# A minibinder for a putative head decoration protein, one change at a time

Our target was a putative head decoration protein, and the binder was a small protein of 83 residues.

Target sequence: MVQAIYEPDDLAGNSNWDGVKPQQLWAGEYPKHTSSGKAGGASSVVYAKYEVVAYDKATDTYIKYDPAAAEGEAAGVPVGFTCQPTVGGGSIQVYDSGAPNHEALVWPASIDTFAERKAAFAYAGSNIFVARLLG

Starting binder, our first reference: SERPYDYALIKNGRIVKAKELRAKSFEDAIEKAKRIFEEAKKKDPNIKELLVISDYYNPPGMYKVNGKYVGYSAGSDKYLYKN

Co-folded model of the target and the binder:
């Protein structure tokens, strides 16, 4: 899975603009909301633009979403997705409400179908309602 | 006619399966999903939760479709069943 980590490359690499259109982020009009916070982990931890994240209450940081996390671990509960790329220790803004196109988001490789992605946010009780772009 | 829904099986707070389910209504989807859930529990009794959701998981609020208000949606078609 190619990550949309490199925002200039995501836009400018998809600036193959001469031939490739970026994925539309929003698939619906559900109200959008962002929260501000701190990204967890060392500065070597890279968060991509539009990457699905969890929230760790114990450290008050947004962290990598891990769908294989043990029951009760914060990493197993997706809360939203990043607005911009960042690194651990940095500032982060997270969309925690809205109806995004699931294909515009960056997911762990193990979560690669619409059914899985929809269920992840729905089971979490999130206000993120992933959808498909339908014609 | 049948519409798409999705179901998920949950073990130890973790989704272990999620798939599309075609059904005539949300109630029909729940009935079909419950049968799948009961069969799955025979093979793995630690599967203890079932989630059923519509393909068009519509949050509550006012919606516009094709530039026209279509009225009020009471919320998502979501059903969580615990054994």
């Amino acid at each position: 899975m190619v990550q949309a980590i490199y925002e200039p490359d995501d836009l400018a690499g998809n600036s193959n603009w001469d031939g490739v259109k970026p994925q539309q982020l929003w698939a619906g009009e559900y109200p959008k909301h962002t929260s501000s916070g701190k990204a967890g982990g060392a500065s070597s931890v890279v968060y991509a633009k539009y990457e699905v994240v969890a929230y760790d209450k114990a450290t008050d940081t947004y962290i990598k979403y891990d769908p294989a996390a043990a029951e009760g671990e914060a990493a197993g509960v997706p809360v939203g997705f990043t607005c911009q790329p960042t690194v651990g220790g940095g500032s982060i803004q997270v969309y925690d409400s809205g109806a995004p196109n699931h294909e515009a988001l960056v997911w762990p490789a193990s979560i690669d179908t619409f059914a899985e992605r929809k269920a992840a946010f729905a089971y979490a009780g999130s206000n993120i309602f992933v959808a498909r772009l339908l014609g | 006619s049948e519409r798409p829904y999705d179901y998920a099986l949950i073990k130890n707070g973790r989704i272990v399966k999620a798939k599309e389910l075609r059904a005539k209504s949300f109630e029909d989807a729940i009935e079909k999903a419950k049968r799948i859930f009961e069969e799955a529990k025979k093979k793995d009794p630690n599967i203890k939760e079932l989630l059923v959701i519509s393909d068009y998981y519509n949050p509550p609020g006012m919606y516009k479709v094709n530039g026209k208000y279509v009225g009020y949606s009471a919320g998502s078609d979501k059903y969580l069943y615990k054994n």

Every structure and every effect described here was computed: each outcome reflects an interface score from a structure prediction model, and no experiment has confirmed any of it.

## Trial 1: Ala8Phe/Asp55Trp

Two mutations came together. Binder Ala8, on the first strand, only grazed target Ala119. Binder Asp55, in a loop, formed salt bridges with target Lys118 and Arg132.

What Ala8Phe/Asp55Trp was predicted to do to binding was weaken it, by a large margin, so the starting design remained the reference. The model no longer placed the binder with confidence. One likely reason is that Trp55 carried no negative charge to offer those two basic residues.

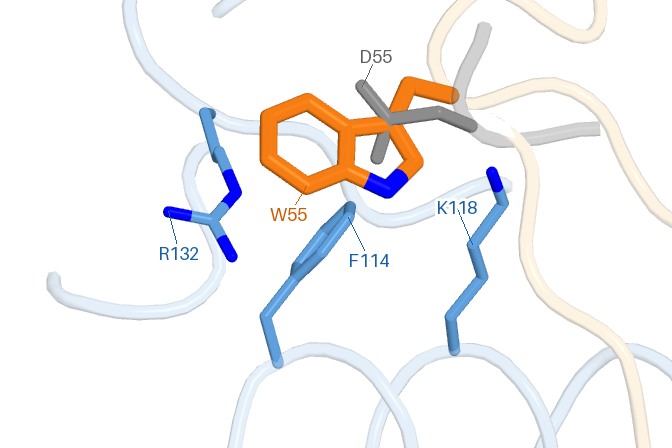
Close-up of Asp55Trp, with the old side chain in gray, the new one in orange, and target residues Phe114, Lys118 and Arg132 in blue. These views use one predicted model apiece and draw its polar contacts as dashes; the discussion ignores those that don't recur across predictions.

## Trial 2: Ile53His/Lys78Asp

Binder Ile53, on the third strand, packed against target Lys118 and Ala122. Binder Lys78, in a loop near the end of the chain, rested on Ala122 and hydrogen-bonded to its backbone.

Think of Ile53His/Lys78Asp as a predicted downgrade to binding, and a large one. The reference stood. No reliable arrangement of the complex emerged, perhaps because histidine is more polar than isoleucine and suits a greasy contact less well.

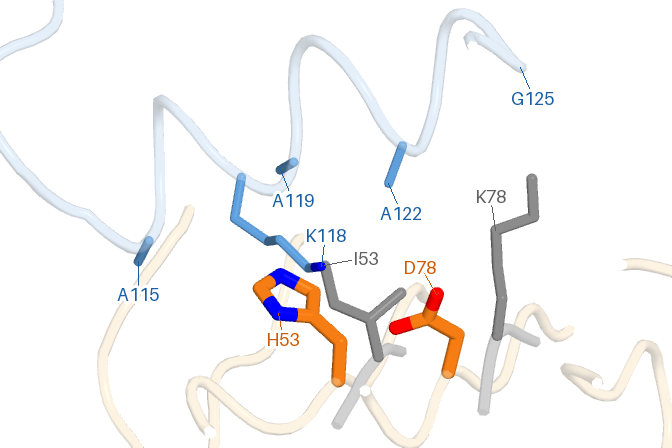
Close-up of Ile53His and Lys78Asp, with target residues including Lys118, Ala119 and Ala122.

## Trial 3: Glu49Arg/Leu51Tyr

Both positions sat on the binder's third strand. Glu49 packed on target Tyr123 and hydrogen-bonded to it. Leu51 nestled against Ala119, Ala122 and Tyr123.

The Glu49Arg/Leu51Tyr variant was predicted to leave this binder far less able to bind the target, and it was set aside. The modelled interface lost its definition. Tyrosine is bulkier than leucine and may have fitted poorly among those residues, though the Glu49 change could equally have mattered.

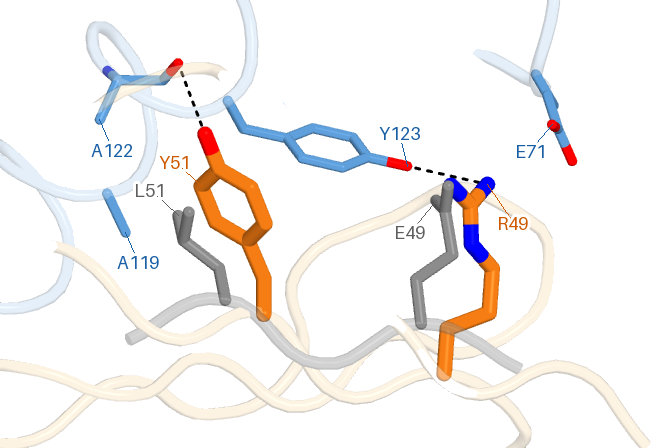
Close-up of Leu51Tyr and Glu49Arg, with target residues Glu71, Ala119, Ala122 and Tyr123.

## Trial 4: Asp6Ser/Asp77Asn

Binder Asp6, on the first strand, packed on target Ala115 and Lys118 and formed a salt bridge with Lys118. Binder Asp77, in a loop, had no steady contact.

Entry note: the Asp6Ser/Asp77Asn variant was predicted to bind the target more tightly than the reference, and it became the new reference. Ser6 kept only the packing on Ala115. Elsewhere, binder Glu20 took over the salt bridge with target Arg132 from Asp55, and Ile53 added Ala119 to its contacts. The new Glu20 bridge may have offset the one lost at position 6.

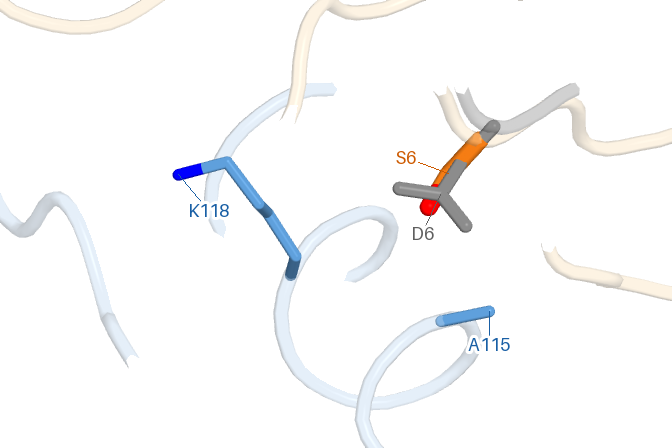
Close-up of Asp6Ser, with target residues Ala115 and Lys118.

## Trial 5: Asn12Arg/Arg14Lys/Glu20Asp/Leu51Ser

Asn12, in a binder loop, sat loosely by target Glu71, and Arg14, on the second strand, lay lightly against Pro67 and Ala69. Glu20, on the same strand, held its salt bridge with Arg132. Leu51 filled its place among Ala119, Ala122 and Tyr123.

When Asn12Arg/Arg14Lys/Glu20Asp/Leu51Ser was applied, contact with the target was expected to weaken greatly. The reference did not move. The model found no dependable fit; small, polar Ser51 probably gave up much of leucine's greasy surface, but four changes came at once.

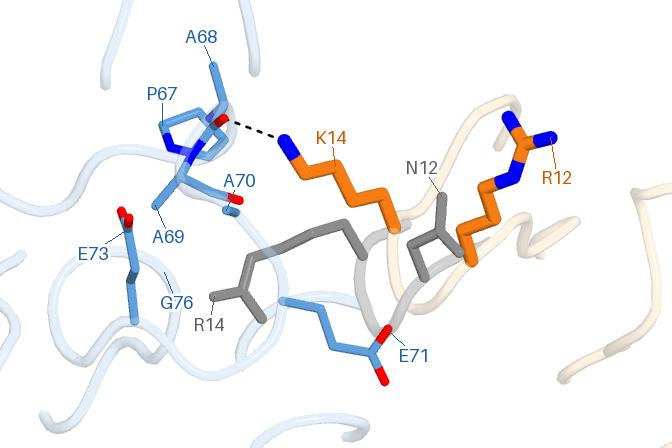
Close-up of Arg14Lys and Asn12Arg, with target residues including Pro67, Ala68, Ala69 and Glu71.

## Trial 6: Leu51Phe/Ile53Thr

Here were two neighbors on the third strand. Leu51 touched target Ala119, Ala122 and Tyr123, while Ile53 covered Lys118, Ala119 and Ala122.

Logged: Leu51Phe/Ile53Thr. Predicted affinity for the target: much worsened, with the reference retained. Confidence in the docked arrangement was gone. Phenylalanine is greasy like leucine but larger, and threonine is more polar than isoleucine; either could have disturbed the packing.

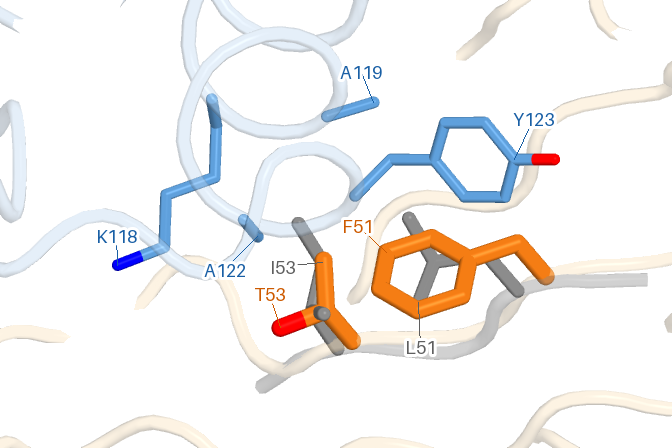
Close-up of Leu51Phe and Ile53Thr, with target residues Lys118, Ala119, Ala122 and Tyr123.

## Trial 7: Asn12Lys/Arg14Lys/Tyr72Lys/Ser73Ala

Asn12 still hovered by target Glu71, and Arg14 by Pro67 and Ala69. In another binder loop, Tyr72 brushed target Tyr30, and Ser73 touched nothing steadily.

What Asn12Lys/Arg14Lys/Tyr72Lys/Ser73Ala was predicted to do to binding was strengthen it, so these four mutations were carried forward. Lys14 hydrogen-bonded to the backbone of target Ala68, and Lys12 stayed loosely near Glu71. Lys72 lost its predecessor's light touch, and packing by Asp55 on Lys118 and by Lys78 on Ala122 also went. The Lys14 hydrogen bond may have helped, but nothing isolated it.

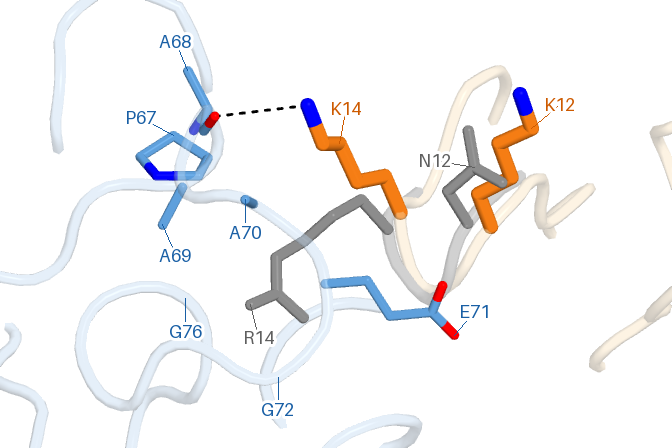
Close-up of Arg14Lys and Asn12Lys, with target residues including Pro67, Ala68, Ala69 and Glu71.

## Trial 8: Glu20Lys/Ser54Lys/Pro59Glu/Lys78Phe

Glu20 formed its salt bridge with target Arg132, and Ser54, on the third strand, lay close to Lys118. Pro59, in a loop, packed on Tyr30. Lys78 hydrogen-bonded to the backbone of Ala122.

Think of Glu20Lys/Ser54Lys/Pro59Glu/Lys78Phe as a predicted downgrade to binding, again a large one. The reference was unchanged, and the variant had no trustworthy placement. Lys20 probably repelled Arg132, since both are positively charged.

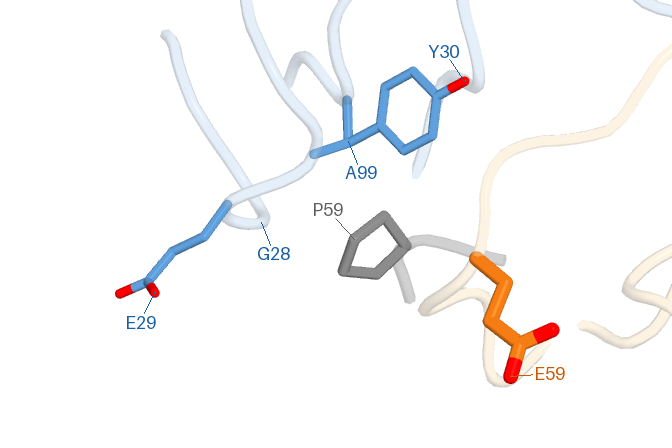
Close-up of Pro59Glu, the variant laid onto the earlier design's pose, with target residues Gly28, Glu29, Tyr30 and Ala99.

## Trial 9: Glu20Leu/Pro60Tyr

Glu20 was again the partner of target Arg132. Its companion this time was Pro60, a loop residue packed on target Phe129.

The Glu20Leu/Pro60Tyr variant was predicted to leave this binder far less able to bind the target, so the reference held. No clear interface could be modelled. Leucine has no charge, so the salt bridge could not form, which may be part of the answer.

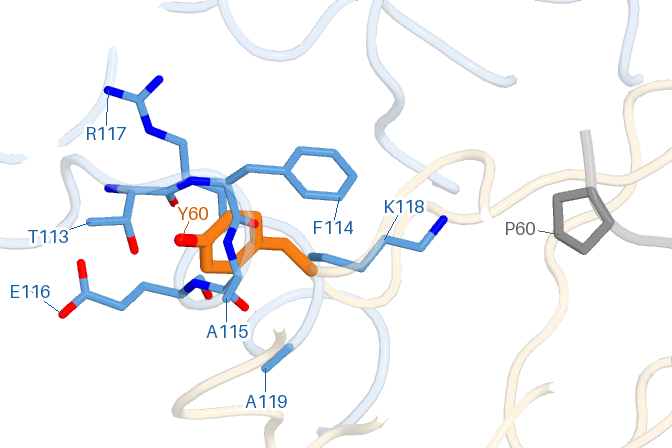
Close-up of Pro60Tyr, the variant laid onto the earlier design's pose, with target residues including Phe114, Ala115 and Lys118.

## Trial 10: Lys34Phe/Tyr57Ser

Neither residue touched the target steadily in the reference. Lys34 sat on the binder's first helix, and Tyr57 in a loop.

Entry note: the Lys34Phe/Tyr57Ser variant was predicted to bind the target more tightly than the reference, which it replaced. Phe34 and Ser57 made no steady contact either. Around them, Glu20 gained packing on target Phe114, Pro59 on Phe129 and Pro60 on Lys118, while contacts from Tyr69, Lys78 and Leu80 disappeared. The contacts do not show how the two mutations produced this.

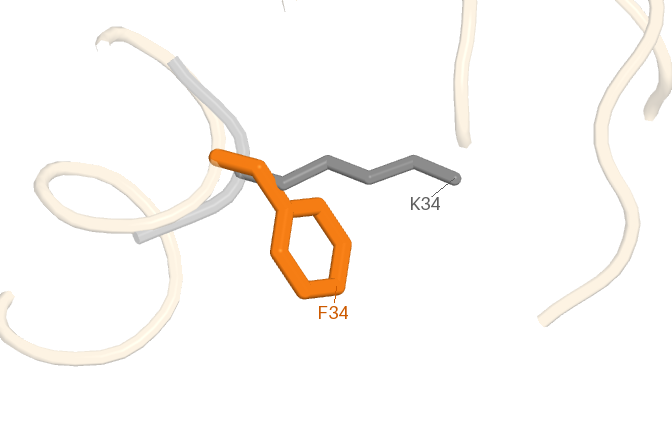
Close-up of Lys34Phe, with no target residue close enough to be drawn.

## Trial 11: Ala18Arg/Glu20Lys/Asp55Glu/Pro59Ile

Ala18, on the second strand, packed on target Ala115 and Glu116. Glu20 packed on Phe114 and kept its salt bridge with Arg132. Asp55 also rested on Phe114, and Pro59 on Tyr30 and Phe129.

When Ala18Arg/Glu20Lys/Asp55Glu/Pro59Ile was applied, contact with the target was expected to weaken greatly. The reference survived, and the variant's position on the target was left uncertain. Lys20 once more set positive charge against Arg132, a plausible contributor.

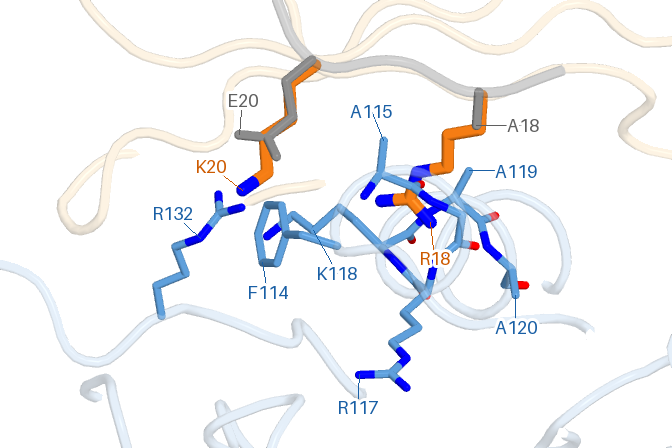
Close-up of Glu20Lys and Ala18Arg, the variant laid onto the earlier design's pose, with target residues including Phe114, Glu116 and Arg132.

## Trial 12: Lys24Tyr/Asn46Glu/Asn58Ile/Tyr81Phe

Of these four loop residues, only Asn58 had a steady contact, packing on target Ala99.

Logged: Lys24Tyr/Asn46Glu/Asn58Ile/Tyr81Phe. Predicted affinity for the target: much worsened, and the reference stayed in place. The model did still offer a complex to inspect. Ile58 no longer touched Ala99, and contacts from Ser6 to Ala115, Glu20 to Phe114 and Pro59 to Tyr30 were lost. Lys78 and Leu80 regained theirs, to Ala122 and Tyr123. The losses fit the direction, but do not fully explain the size of the drop.

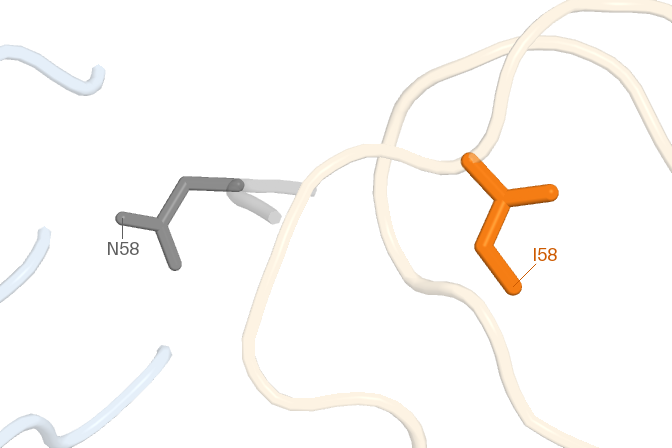
Close-up of Asn58Ile, the old binder laid onto the new pose, with no target residue close enough to be drawn.

## Trial 13: Ile10Leu/Ile15Leu/Glu20Asp/Leu51Thr

Ile10, on the first strand, packed on target Tyr123, and Ile15, on the second, on Ala119 and Ala120. Glu20 met Phe114 and Arg132. Leu51 lay against Ala119, Ala122 and Tyr123.

What Ile10Leu/Ile15Leu/Glu20Asp/Leu51Thr was predicted to do to binding was weaken it greatly. The reference carried on, and the variant's docking was unresolved. Thr51 was smaller and more polar than leucine, which probably cost packing.

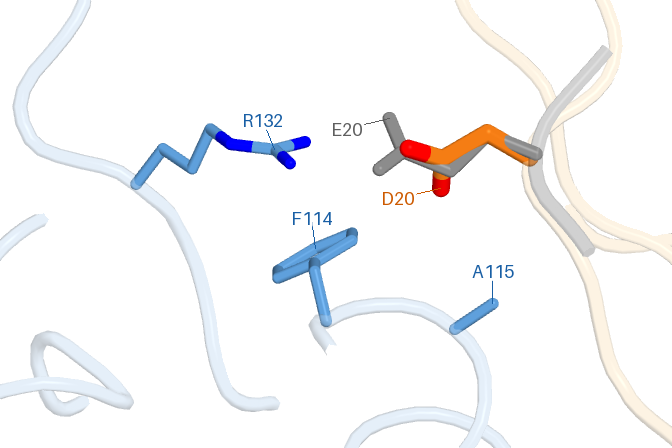
Close-up of Glu20Asp, the variant laid onto the earlier design's pose, with target residues Phe114, Ala115 and Arg132.

## Trial 14: Gly13Ser/Glu49Asp/Leu51Ala/Pro59Leu

Gly13, in a loop, passed close to target Glu71 and Tyr123. Glu49 hydrogen-bonded to Tyr123, Leu51 packed beside it, and Pro59 covered Tyr30 and Phe129.

Think of Gly13Ser/Glu49Asp/Leu51Ala/Pro59Leu as a large predicted downgrade to binding. The reference kept its place, as the model could not settle the complex. Alanine is greasy but much smaller than leucine, so it may have left the pocket underfilled.

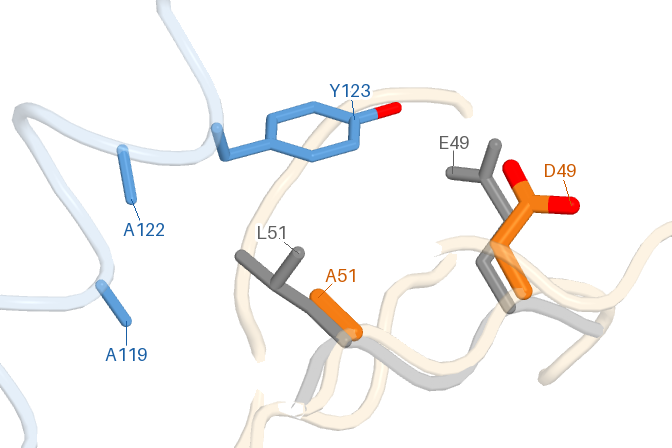
Close-up of Leu51Ala and Glu49Asp, with target residues Ala119, Ala122 and Tyr123.

## Trial 15: Ala18Val/Glu49Lys/Ile53Gln/Pro59Leu

Ala18 sat against target Ala115 and Glu116, and Glu49 against Tyr123. Ile53 spanned Lys118, Ala119 and Ala122, with Pro59 on Tyr30 and Phe129.

The Ala18Val/Glu49Lys/Ile53Gln/Pro59Leu variant was predicted to leave this binder far less able to bind the target. The reference remained, and the new interface was too uncertain to read. Gln53 put a polar side chain where a greasy one had packed, a likely handicap.

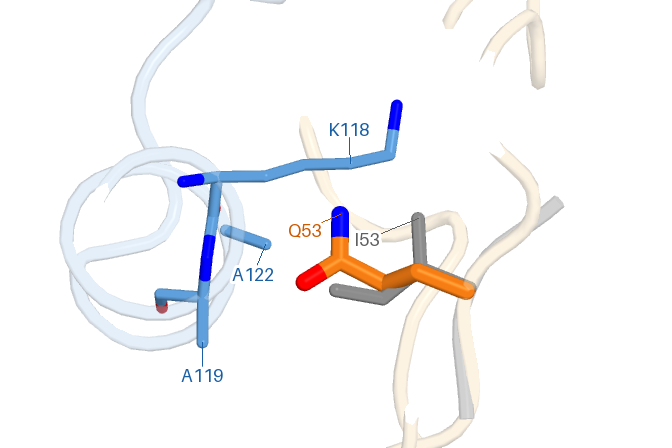
Close-up of Ile53Gln, with target residues Lys118, Ala119 and Ala122.

## Trial 16: Lys14His/Lys19Arg/Glu20Asp/Leu51Arg

Lys14 hydrogen-bonded to the backbone of target Ala68, and Lys19, also on the second strand, skimmed Ala115. Glu20 engaged Phe114 and Arg132, and Leu51 its usual trio.

Entry note: the Lys14His/Lys19Arg/Glu20Asp/Leu51Arg variant was predicted to bind the target far less tightly than the reference, which therefore stood. Again there was no firm placement. Arg51 brought charge and bulk to a greasy contact, probably a poor exchange.

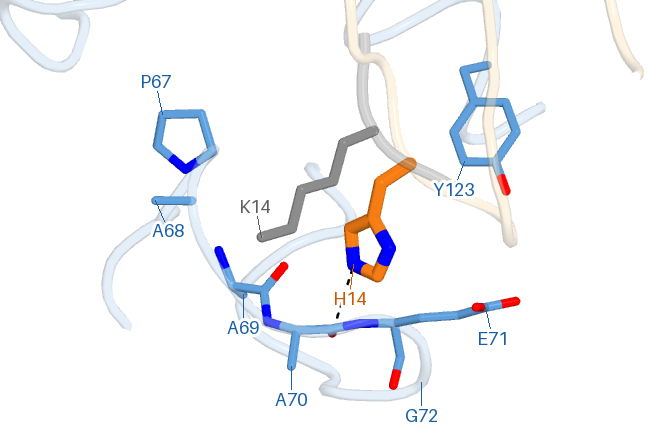
Close-up of Lys14His, with target residues including Pro67, Ala68, Ala69 and Glu71.

## Trial 17: Gly13Leu/Ile15Trp/Ala18Tyr/Ile53Met

Gly13 ran near target Glu71 and Tyr123. Ile15 packed on Ala119 and Ala120, Ala18 on Ala115 and Glu116, and Ile53 on Lys118, Ala119 and Ala122.

When Gly13Leu/Ile15Trp/Ala18Tyr/Ile53Met was applied, contact with the target was expected to weaken greatly. The reference was kept, and the model lost its grip on how the proteins met. Trp15 and Tyr18 were far larger than the residues they replaced, and crowding is a reasonable suspicion.

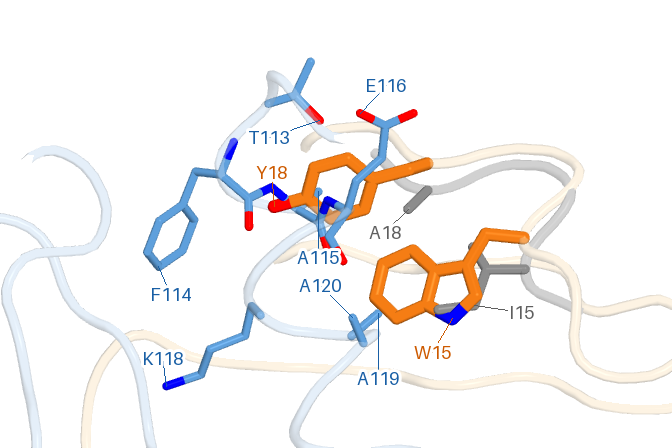
Close-up of Ile15Trp and Ala18Tyr, the variant laid onto the earlier design's pose, with target residues including Ala115, Glu116, Ala119 and Ala120.

## Trial 18: Ile10Trp/Lys12His/Glu20Leu/Leu51Tyr

Ile10 packed on target Tyr123, and Lys12 lingered near Glu71. Glu20 held Arg132 and lay on Phe114, while Leu51 contacted Ala119, Ala122 and Tyr123.

Logged: Ile10Trp/Lys12His/Glu20Leu/Leu51Tyr. Predicted affinity for the target: much worsened. The reference persisted, and the variant's fit was indistinct. Leu20 could not form the salt bridge, and the larger rings at positions 10 and 51 may have crowded the site.

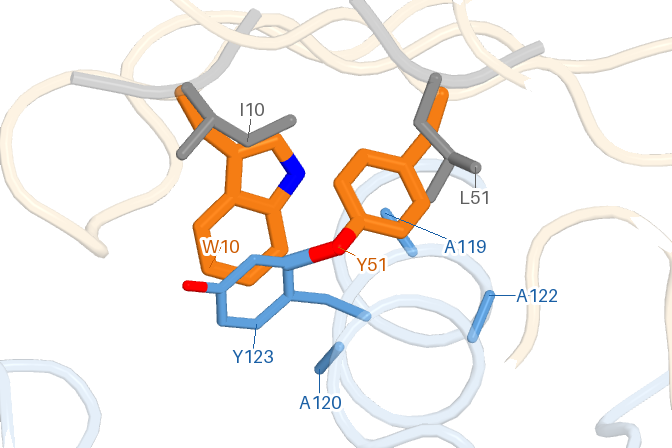
Close-up of Leu51Tyr and Ile10Trp, with target residues Ala119, Ala120, Ala122 and Tyr123.

## Trial 19: Lys14Glu/Ile15Leu/Ala18Asn/Lys19Ser

All four mutations fell on the second strand. Lys14 hydrogen-bonded to the backbone of target Ala68, Ile15 packed on Ala119 and Ala120, Ala18 on Ala115 and Glu116, and Lys19 grazed Ala115.

What Lys14Glu/Ile15Leu/Ala18Asn/Lys19Ser was predicted to do to binding was weaken it greatly, and no credible complex was modelled. Glu14 reversed the charge of a side chain that had been making a hydrogen bond, one possible cause among four.

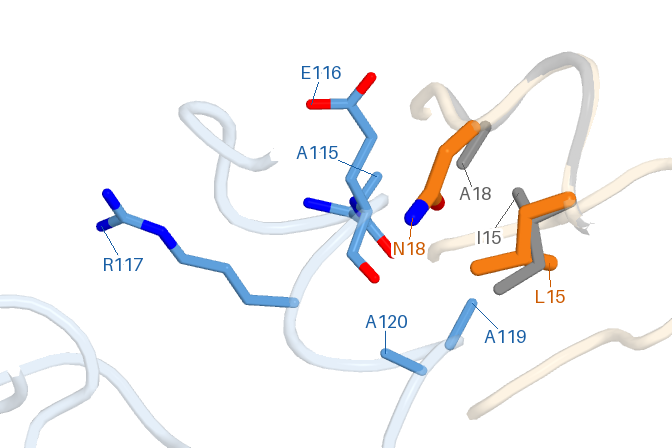
Close-up of Ile15Leu and Ala18Asn, the variant laid onto the earlier design's pose, with target residues including Ala115, Glu116, Ala119 and Ala120.

## What this target wants from a binder

The best design overall was the reference set in trial 10, which combined the mutations of trials 4, 7 and 10. It was predicted to bind far better than the starting design.

Final binder: SERPYSYALIKKGKIVKAKELRAKSFEDAIEKAFRIFEEAKKKDPNIKELLVISDYSNPPGMYKVNGKYVGKAAGSNKYLYKN

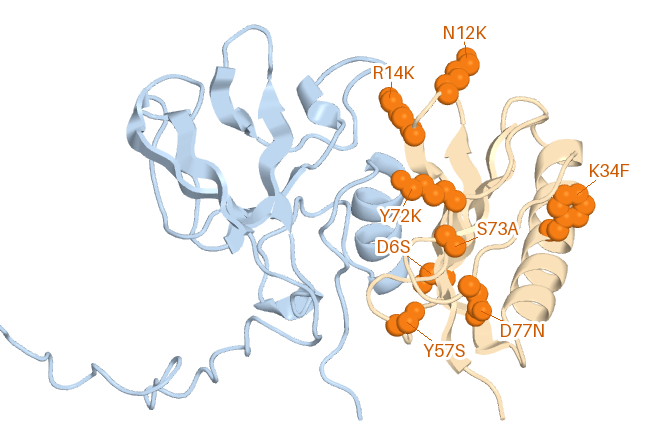
The whole final complex, with the target in pale blue, the binder in pale orange, and the side chains that differ from the start shown as orange spheres.

The predictions favor a greasy center on the binder's strands, facing target Ala119, Ala122 and Tyr123. Leu51 was its most tested member: larger, smaller, polar and charged replacements all appeared in much weaker variants. Ile53 seemed equally worth keeping, as did Ile10 and Ile15, where even leucine appeared only in failed combinations. At Ala18, beside target Ala115 and Glu116, a small side chain is the safest choice.

Around that center, the predictions favor a few polar partners. Glu20 suits target Arg132; lysine, leucine and even the shorter aspartate all came in weakened variants. Glu49 suits Tyr123, and Lys14 suits the backbone of Ala68. At the rim, Pro59, Pro60 and Asn58 are best left alone. Serine at position 6 was compatible with improvement, even without the original salt bridge.

What to avoid, then, is bulk or polarity in the greasy center and positive charge facing Arg132. One doubt covers all of this: every trial combined mutations, so no single residue's effect was isolated. The gain in trial 10 also came from positions without steady target contact, a reminder that the contacts tell only part of the story.